Designing a nanobody against a bacterial RidA family protein

How can a binder grip a surface that mixes small side chains, exposed backbone and aromatic rings? This site on a bacterial RidA family protein consists of a short helical stretch and neighboring loops rich in serine, glycine and alanine. A partner has to cover the nonpolar patches while replacing the hydrogen bonds that buried polar groups would otherwise make with water. All structures and changes in binding described here are computational predictions, not measurements.

Target sequence: MSRDIILPDSSRGAYDAFHFAPGVRVGDLVVLSGQIGTTASGQIPKDAAEEFRNAWNAVGAVLNAAGLNFDAIVEYTTFHVGLREHLATFMKVRDEFIQEPWPAWTAIGVSELAVPGARVEIRVMAKRGASLRGDT

Starting nanobody (VHH) sequence: QVQLVESGGGLVRPGGSLRLSCAASGSKSKLEFMGWYRQAPGKQRELVARISSEDLTKYADSVKGRFTISRDNAKNAVYLQMNSLKPEDTAVYYCNAFRDFASFIDYWGQGTQVTVSS

Co-folded model of the target and the binder:
Amino acid sequence: MSRDIILPDSSRGAYDAFHFAPGVRVGDLVVLSGQIGTTASGQIPKDAAEEFRNAWNAVGAVLNAAGLNFDAIVEYTTFHVGLREHLATFMKVRDEFIQEPWPAWTAIGVSELAVPGARVEIRVMAKRGASLRGDT
Amino acid sequence: QVQLVESGGGLVRPGGSLRLSCAASGSKSKLEFMGWYRQAPGKQRELVARISSEDLTKYADSVKGRFTISRDNAKNAVYLQMNSLKPEDTAVYYCNAFRDFASFIDYWGQGTQVTVSS
Repeated sequence: MSRDIILPDSSRGAYDAFHFAPGVRVGDLVVLSGQIGTTASGQIPKDAAEEFRNAWNAVGAVLNAAGLNFDAIVEYTTFHVGLREHLATFMKVRDEFIQEPWPAWTAIGVSELAVPGARVEIRVMAKRGASLRGDT
Repeated sequence: QVQLVESGGGLVRPGGSLRLSCAASGSKSKLEFMGWYRQAPGKQRELVARISSEDLTKYADSVKGRFTISRDNAKNAVYLQMNSLKPEDTAVYYCNAFRDFASFIDYWGQGTQVTVSS
């Protein structure tokens, strides 16, 4: 039952309360719930680059719990409040984590996210045993 | 950073009582949910009780009627009154807190041992 779920013990409370998982494994595919860029104290940083980096680190934590890293990403979708204002900053931060060959990407502007003040939510699909690097 | 510190664990005989306390510090925003999990040797961590900032509670079936959860919002503290303790309540008890549905940022204490034995 929980064997198809990527759920660190550190996320058990929220999982039990809100009924969705950080990630779900289906064969070699891992689908992540959207990740946001809160600090360790639960705040959205004033600095957008810091928020975006925190969001990517949160993606990394779920991937690592699944035994994967960023090179397993095949597609990601990003939901942005203030997309056009922040896109250049987001792409610069994204490049700290994502390398060639580039995964599929969709960026969407939205009016709000569920966490007040959040500027980005990142949803990822990854595949175990796939490599998008040019030297597979 | 948010820290949760538990206290009140110990050794008690069957039928006895203990009161666990947990205080949170370092949070910049409200901890909407606070509660207790437990983990016995060789078993998975399980929910014991959870309470919202508006005192809505949830209990595991195995502790209903014996355990009472309460909280003090001003102190960011949560309490578990454990009565009529049984040997099967023996476990490490962990304080847990989190904010809302949109993040998987849980906070956990280090745990406090509760042992119920004759």

Numbering is sequential along each chain and follows no antibody scheme. At the start, the binder's third variable loop, CDR3, supplies most of the contacts. Its F98, F104 and D106 gather around the target helix, R12 to F18, while its R99 and Y107 reach the target loop around S41. Each candidate is compared with its parent, the best design so far, and its changes are carried forward only if it ranks better.

1. A102Y is predicted to be tolerated, ranking level with the parent. This CDR3 alanine only grazes target I36 and V115, whereas tyrosine rests against target A114 and V115. The added contact brings no net benefit, so alanine stays.

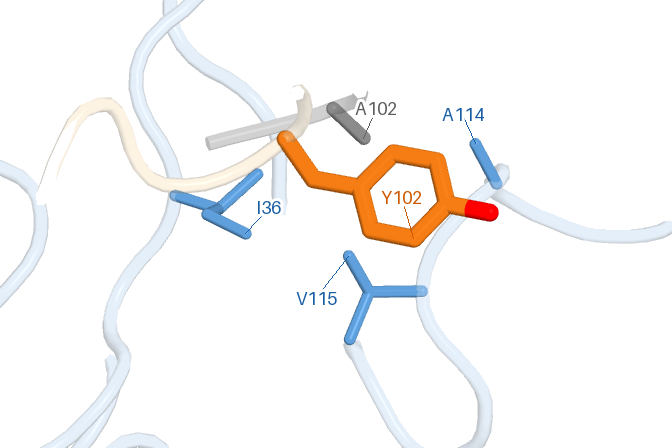
A102Y is shown near target I36, A114 and V115, with the old side chain in gray, the new one in orange and target residues in blue. Dashes in these pictures mark polar contacts in a single prediction; a bond that most other predictions lack is treated as absent in the text.

2. S103N ranks better. Serine at this CDR3 position lies against target I36. Asparagine keeps that contact, adds target Q35 and hydrogen bonds to the I36 backbone, although binder D106 loses its bond to the backbone of target R12. The longer amide plausibly reaches a backbone partner that serine cannot. This candidate becomes the parent.

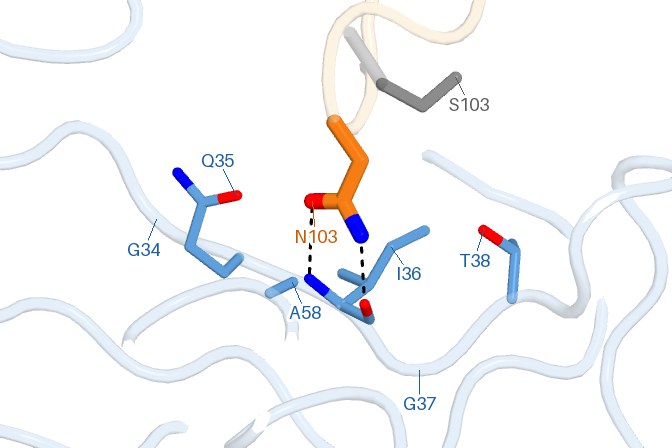
S103N is shown with target residues including Q35, I36 and T38.

3. F101I, A102Y and F104W together are disfavored by the calculation. In the parent's CDR3, F101 touches target F18, F20 and A114, A102 meets target I36, and F104 nestles among target S11, A14, Y15, F20, A21 and P22. The candidate cannot be placed reliably, so its contacts are unknown. Tryptophan may be too large for the pocket at 104, but no single change can be blamed, and none is kept.

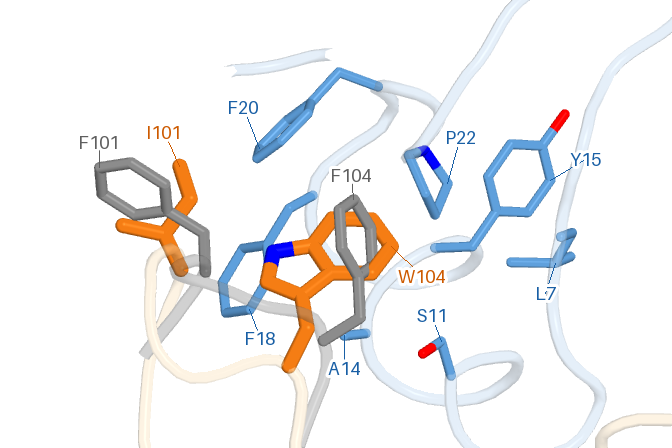
F104W and F101I are shown with target residues including Y15, F18, F20 and P22.

4. R50K is predicted to be severely damaging. The CDR2 arginine lies against target A17, and the lysine variant yields no trustworthy model of the complex. Since both residues are positively charged, arginine's reach or flat guanidinium group may be what matters, though its modest contact hardly explains so large an effect. R50 is retained.

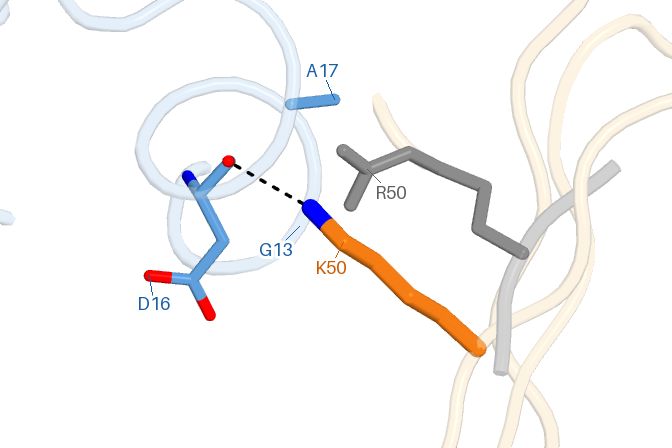
R50K is shown beside target G13, D16 and A17.

5. A102L, I105V and D106E, all in CDR3, rank far worse and are dropped. In the parent, A102 meets target I36, and I105 skims target T38 to A40. Binder D106 fits against target S10, S11 and G13 and hydrogen bonds to the G13 and A14 backbone. A carboxylate suits the start of a helix, where backbone NH groups lack partners, and the longer glutamate may spoil that fit. With combined changes and no dependable model of the new complex, this remains a guess.

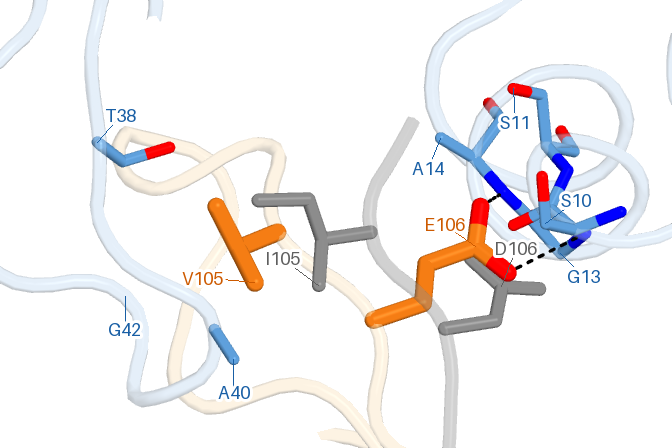
D106E and I105V are shown with target residues including S11, G13, A14 and T38.

6. R99F is predicted to stabilize the complex. The CDR3 arginine hydrogen bonds to the backbone of target S41, whereas phenylalanine lies across S41 and G42. In CDR1, binder K28 gains packing and a backbone hydrogen bond with target S41, and binder S29 bonds to the backbone of target G42. Glycine leaves the main chain accessible to a flat ring, which may explain the gain. The parent now carries F99 and N103.

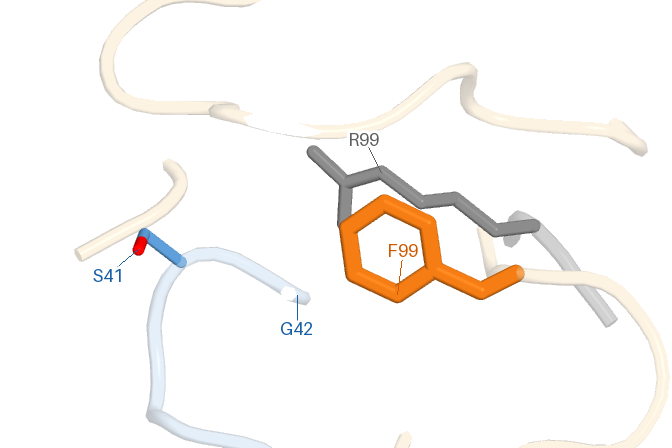
R99F is shown with target S41 and G42.

7. F101W leaves the ranking essentially unchanged. The parent's phenylalanine touches target A114, and tryptophan reaches target F20 as well. Extra aromatic surface at this CDR3 position seems to earn little, and the change is not adopted.

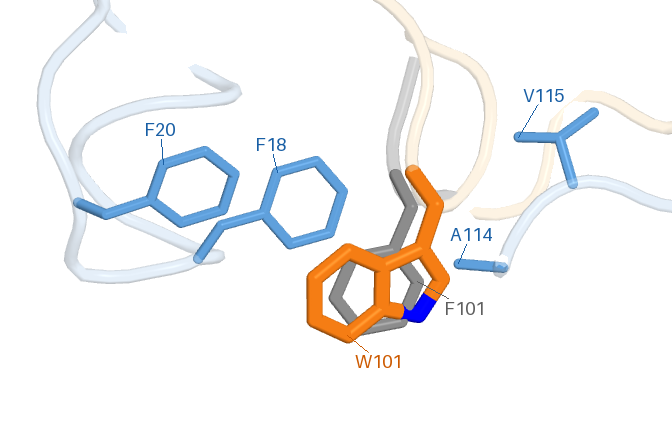
F101W is shown near target F18, F20, A114 and V115.

8. With F101P, the modelled interface deteriorates sharply. Proline gives up target A114 and only brushes F18. Elsewhere, binder S29 stops packing against target G42, while binder V2 and Y107 pick up target S41 and A40, respectively. Proline restricts the backbone and lacks an amide hydrogen, so a strained CDR3 is a plausible cause. The parent stands.

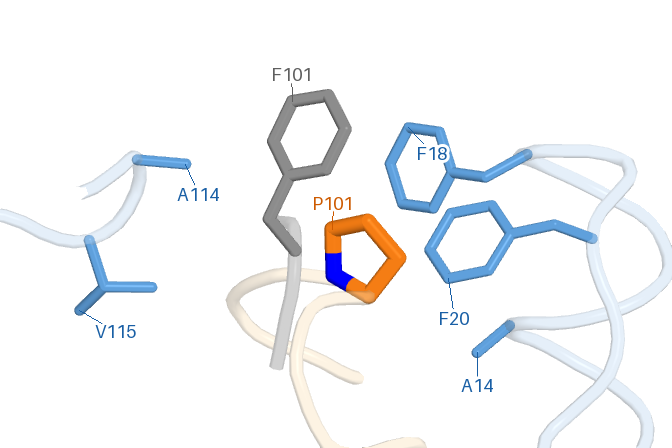
F101P is shown with target residues including F18, F20 and A114.

9. K28R, F98Y and D106T are strongly disfavored by the calculation. In CDR1, R28 loses the lysine's contacts with target S41 and Q43. In CDR3, Y98 keeps target A17 and F18 but leaves G13 and A14, while T106 touches target G13, A14 and F18 without the aspartate's hydrogen bonds. The whole binder shifts, and its framework Q39 and R45 bond to target D9. Loss of the carboxylate is a reasonable suspect, but the effects cannot be separated. All three changes are discarded.

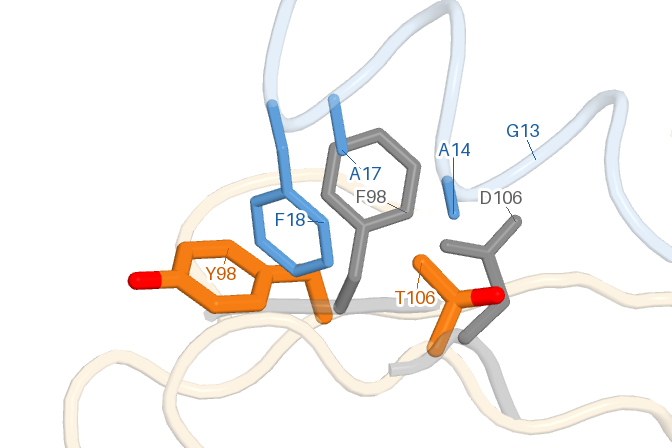
D106T and F98Y are shown with target G13, A14, A17 and F18, the old binder overlaid on the new pose.

10. R50I ranks far worse. Isoleucine scarcely reaches target A17, and packing is also lost between binder F104 and target Y15, and between binder D106 and target G13. Since neither lysine nor isoleucine substitutes for it, arginine may help set the binder's angle against the helix. It stays in the parent.

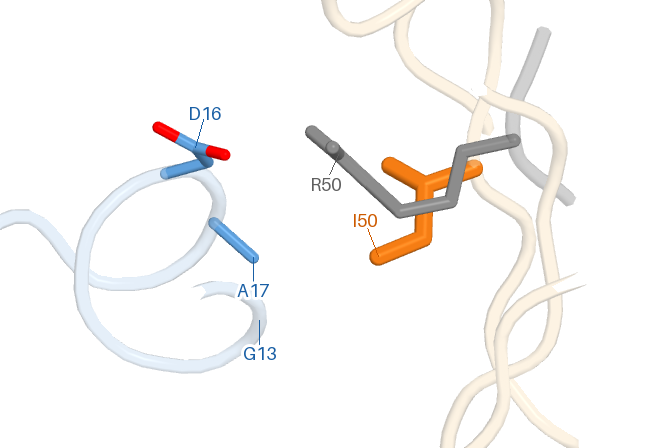
R50I is shown beside target G13, D16 and A17.

11. With E32D and F104H, the modelled interface improves. Neither acid at CDR1 position 32 makes lasting contact with the target. H104 preserves the backbone hydrogen bond to target S11 and the packing against A14, Y15, F20, A21 and P22, and adds a hydrogen bond to the F20 backbone. Binder K28 and S29 lose their bonds to the target loop. A ring that both fills the pocket and satisfies a polar group is the likelier source of the gain, although E32D may contribute. Both changes enter the parent.

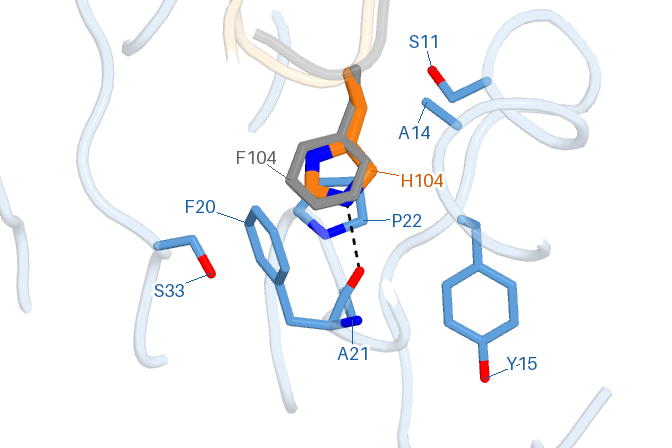
F104H is shown among target residues including S11, Y15, F20 and P22.

12. G26N and F98S are predicted to destabilize the complex. In CDR1, N26 loses the glycine's marginal contact with target S41. In CDR3, F98 spans target G13, A14, A17 and F18, but serine reaches only F18. Uncovering this helix face probably costs more than is recovered by new packing from binder D32, F33 and F101. Neither change is kept.

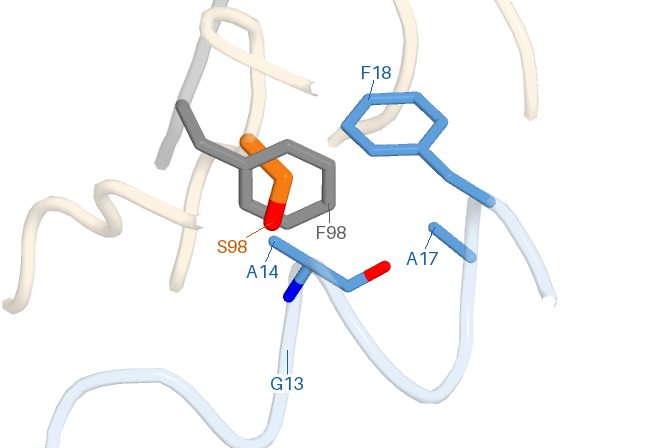
F98S is shown against target G13, A14, A17 and F18.

13. A102Y, made on the current parent, ranks worse. Alanine lightly touches target I36 and V115, whereas tyrosine finds no consistent partner, and binder F101 loses target A114. The same change is neutral in candidate 1, which suggests that its effect depends on the surrounding loop. The parent is unchanged.

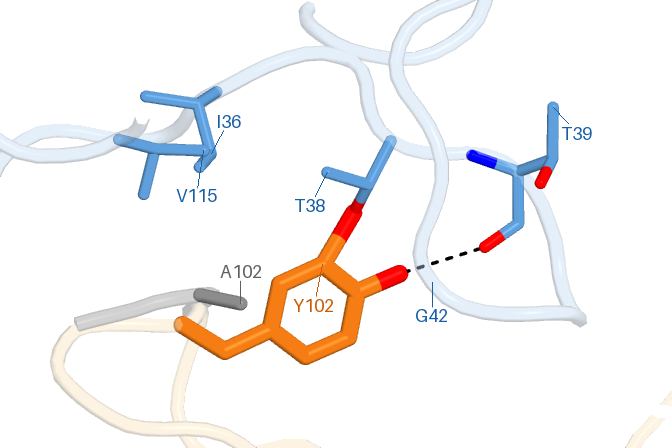
A102Y is shown with target residues including I36, T38 and V115.

14. S53D is predicted to be tolerated, with no clear gain or loss. Neither serine nor aspartate at this CDR2 position engages the target, so the new charge presumably faces solvent. Serine remains.

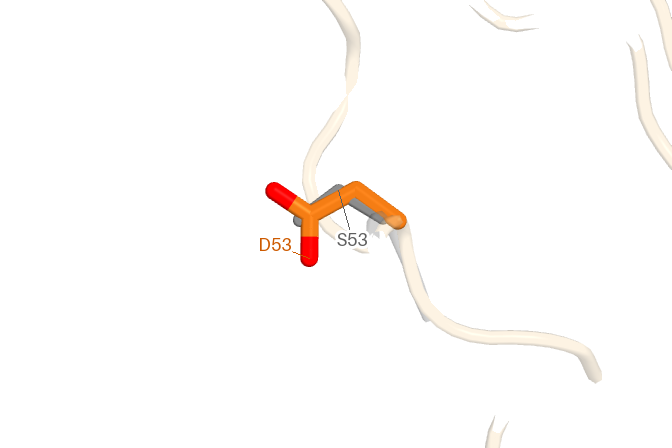
S53D is shown with no target residue close enough to draw.

15. D100N, F101N and A102Y are together predicted to be advantageous. Residue 100 loosens its contact with target F18. N101 leaves target A114, packs against V115 and hydrogen bonds to the G42 backbone, while Y102 covers target F18 and F20. Binder N103 trades target Q35 and I36 for a hydrogen bond to T38. CDR3 appears to rearrange so that a ring faces the target's rings and the amides face polar partners. The gain belongs to the combination, which becomes the parent.

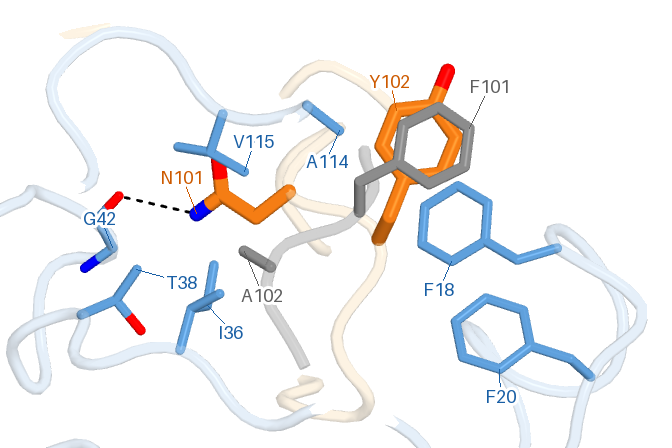
F101N and A102Y are shown with target residues including F18, F20, G42 and V115.

16. F98L is disfavored by the calculation. Leucine retains target G13, A14 and F18 but misses A17, and binder Y102 loses target F20. Nonpolar character alone seems insufficient here, probably because a broad ring covers the helix more fully. F98 is retained.

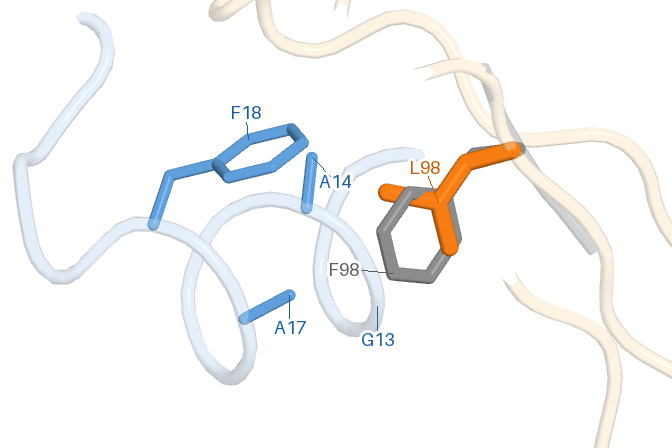
F98L is shown against target G13, A14, A17 and F18.

The best design is candidate 15, which carries E32D, R99F, D100N, F101N, A102Y, S103N and F104H. It ranks far better than the starting nanobody, and its interface is predicted with confidence.

Final sequence: QVQLVESGGGLVRPGGSLRLSCAASGSKSKLDFMGWYRQAPGKQRELVARISSEDLTKYADSVKGRFTISRDNAKNAVYLQMNSLKPEDTAVYYCNAFFNNYNHIDYWGQGTQVTVSS

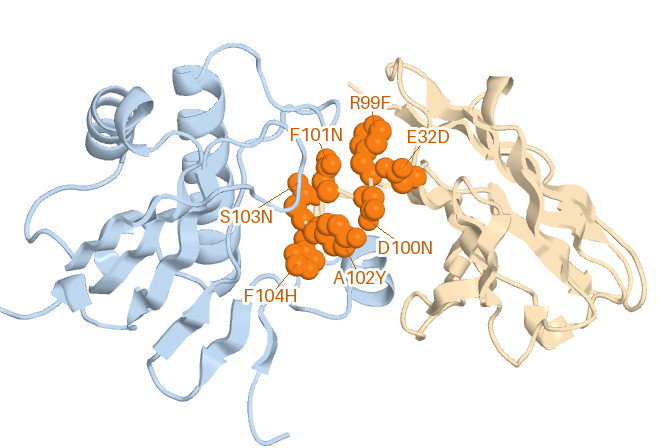
The final complex is shown with the target in pale blue, the binder in pale orange and the side chains that differ from the start as orange spheres.

Against the target helix, the predictions favor a binder with phenylalanine at 98 to cover the small side chains and arginine at 50 beside target A17. They also point to aspartate at 106 to bond with the exposed backbone, though its replacements are tested only in combinations. At binder position 104, the favored design has a compact ring that can hydrogen bond, and at 99 an aromatic ring lying on target S41 and G42. Binder positions 100 to 103 are best treated as a unit, with asparagines at 101 and 103 bonding to the target loop and tyrosine at 102 covering target F18 and F20. The predictions argue against proline at 101, smaller side chains at 98, lysine or isoleucine at 50, and tyrosine at 102 without the accompanying changes in its loop.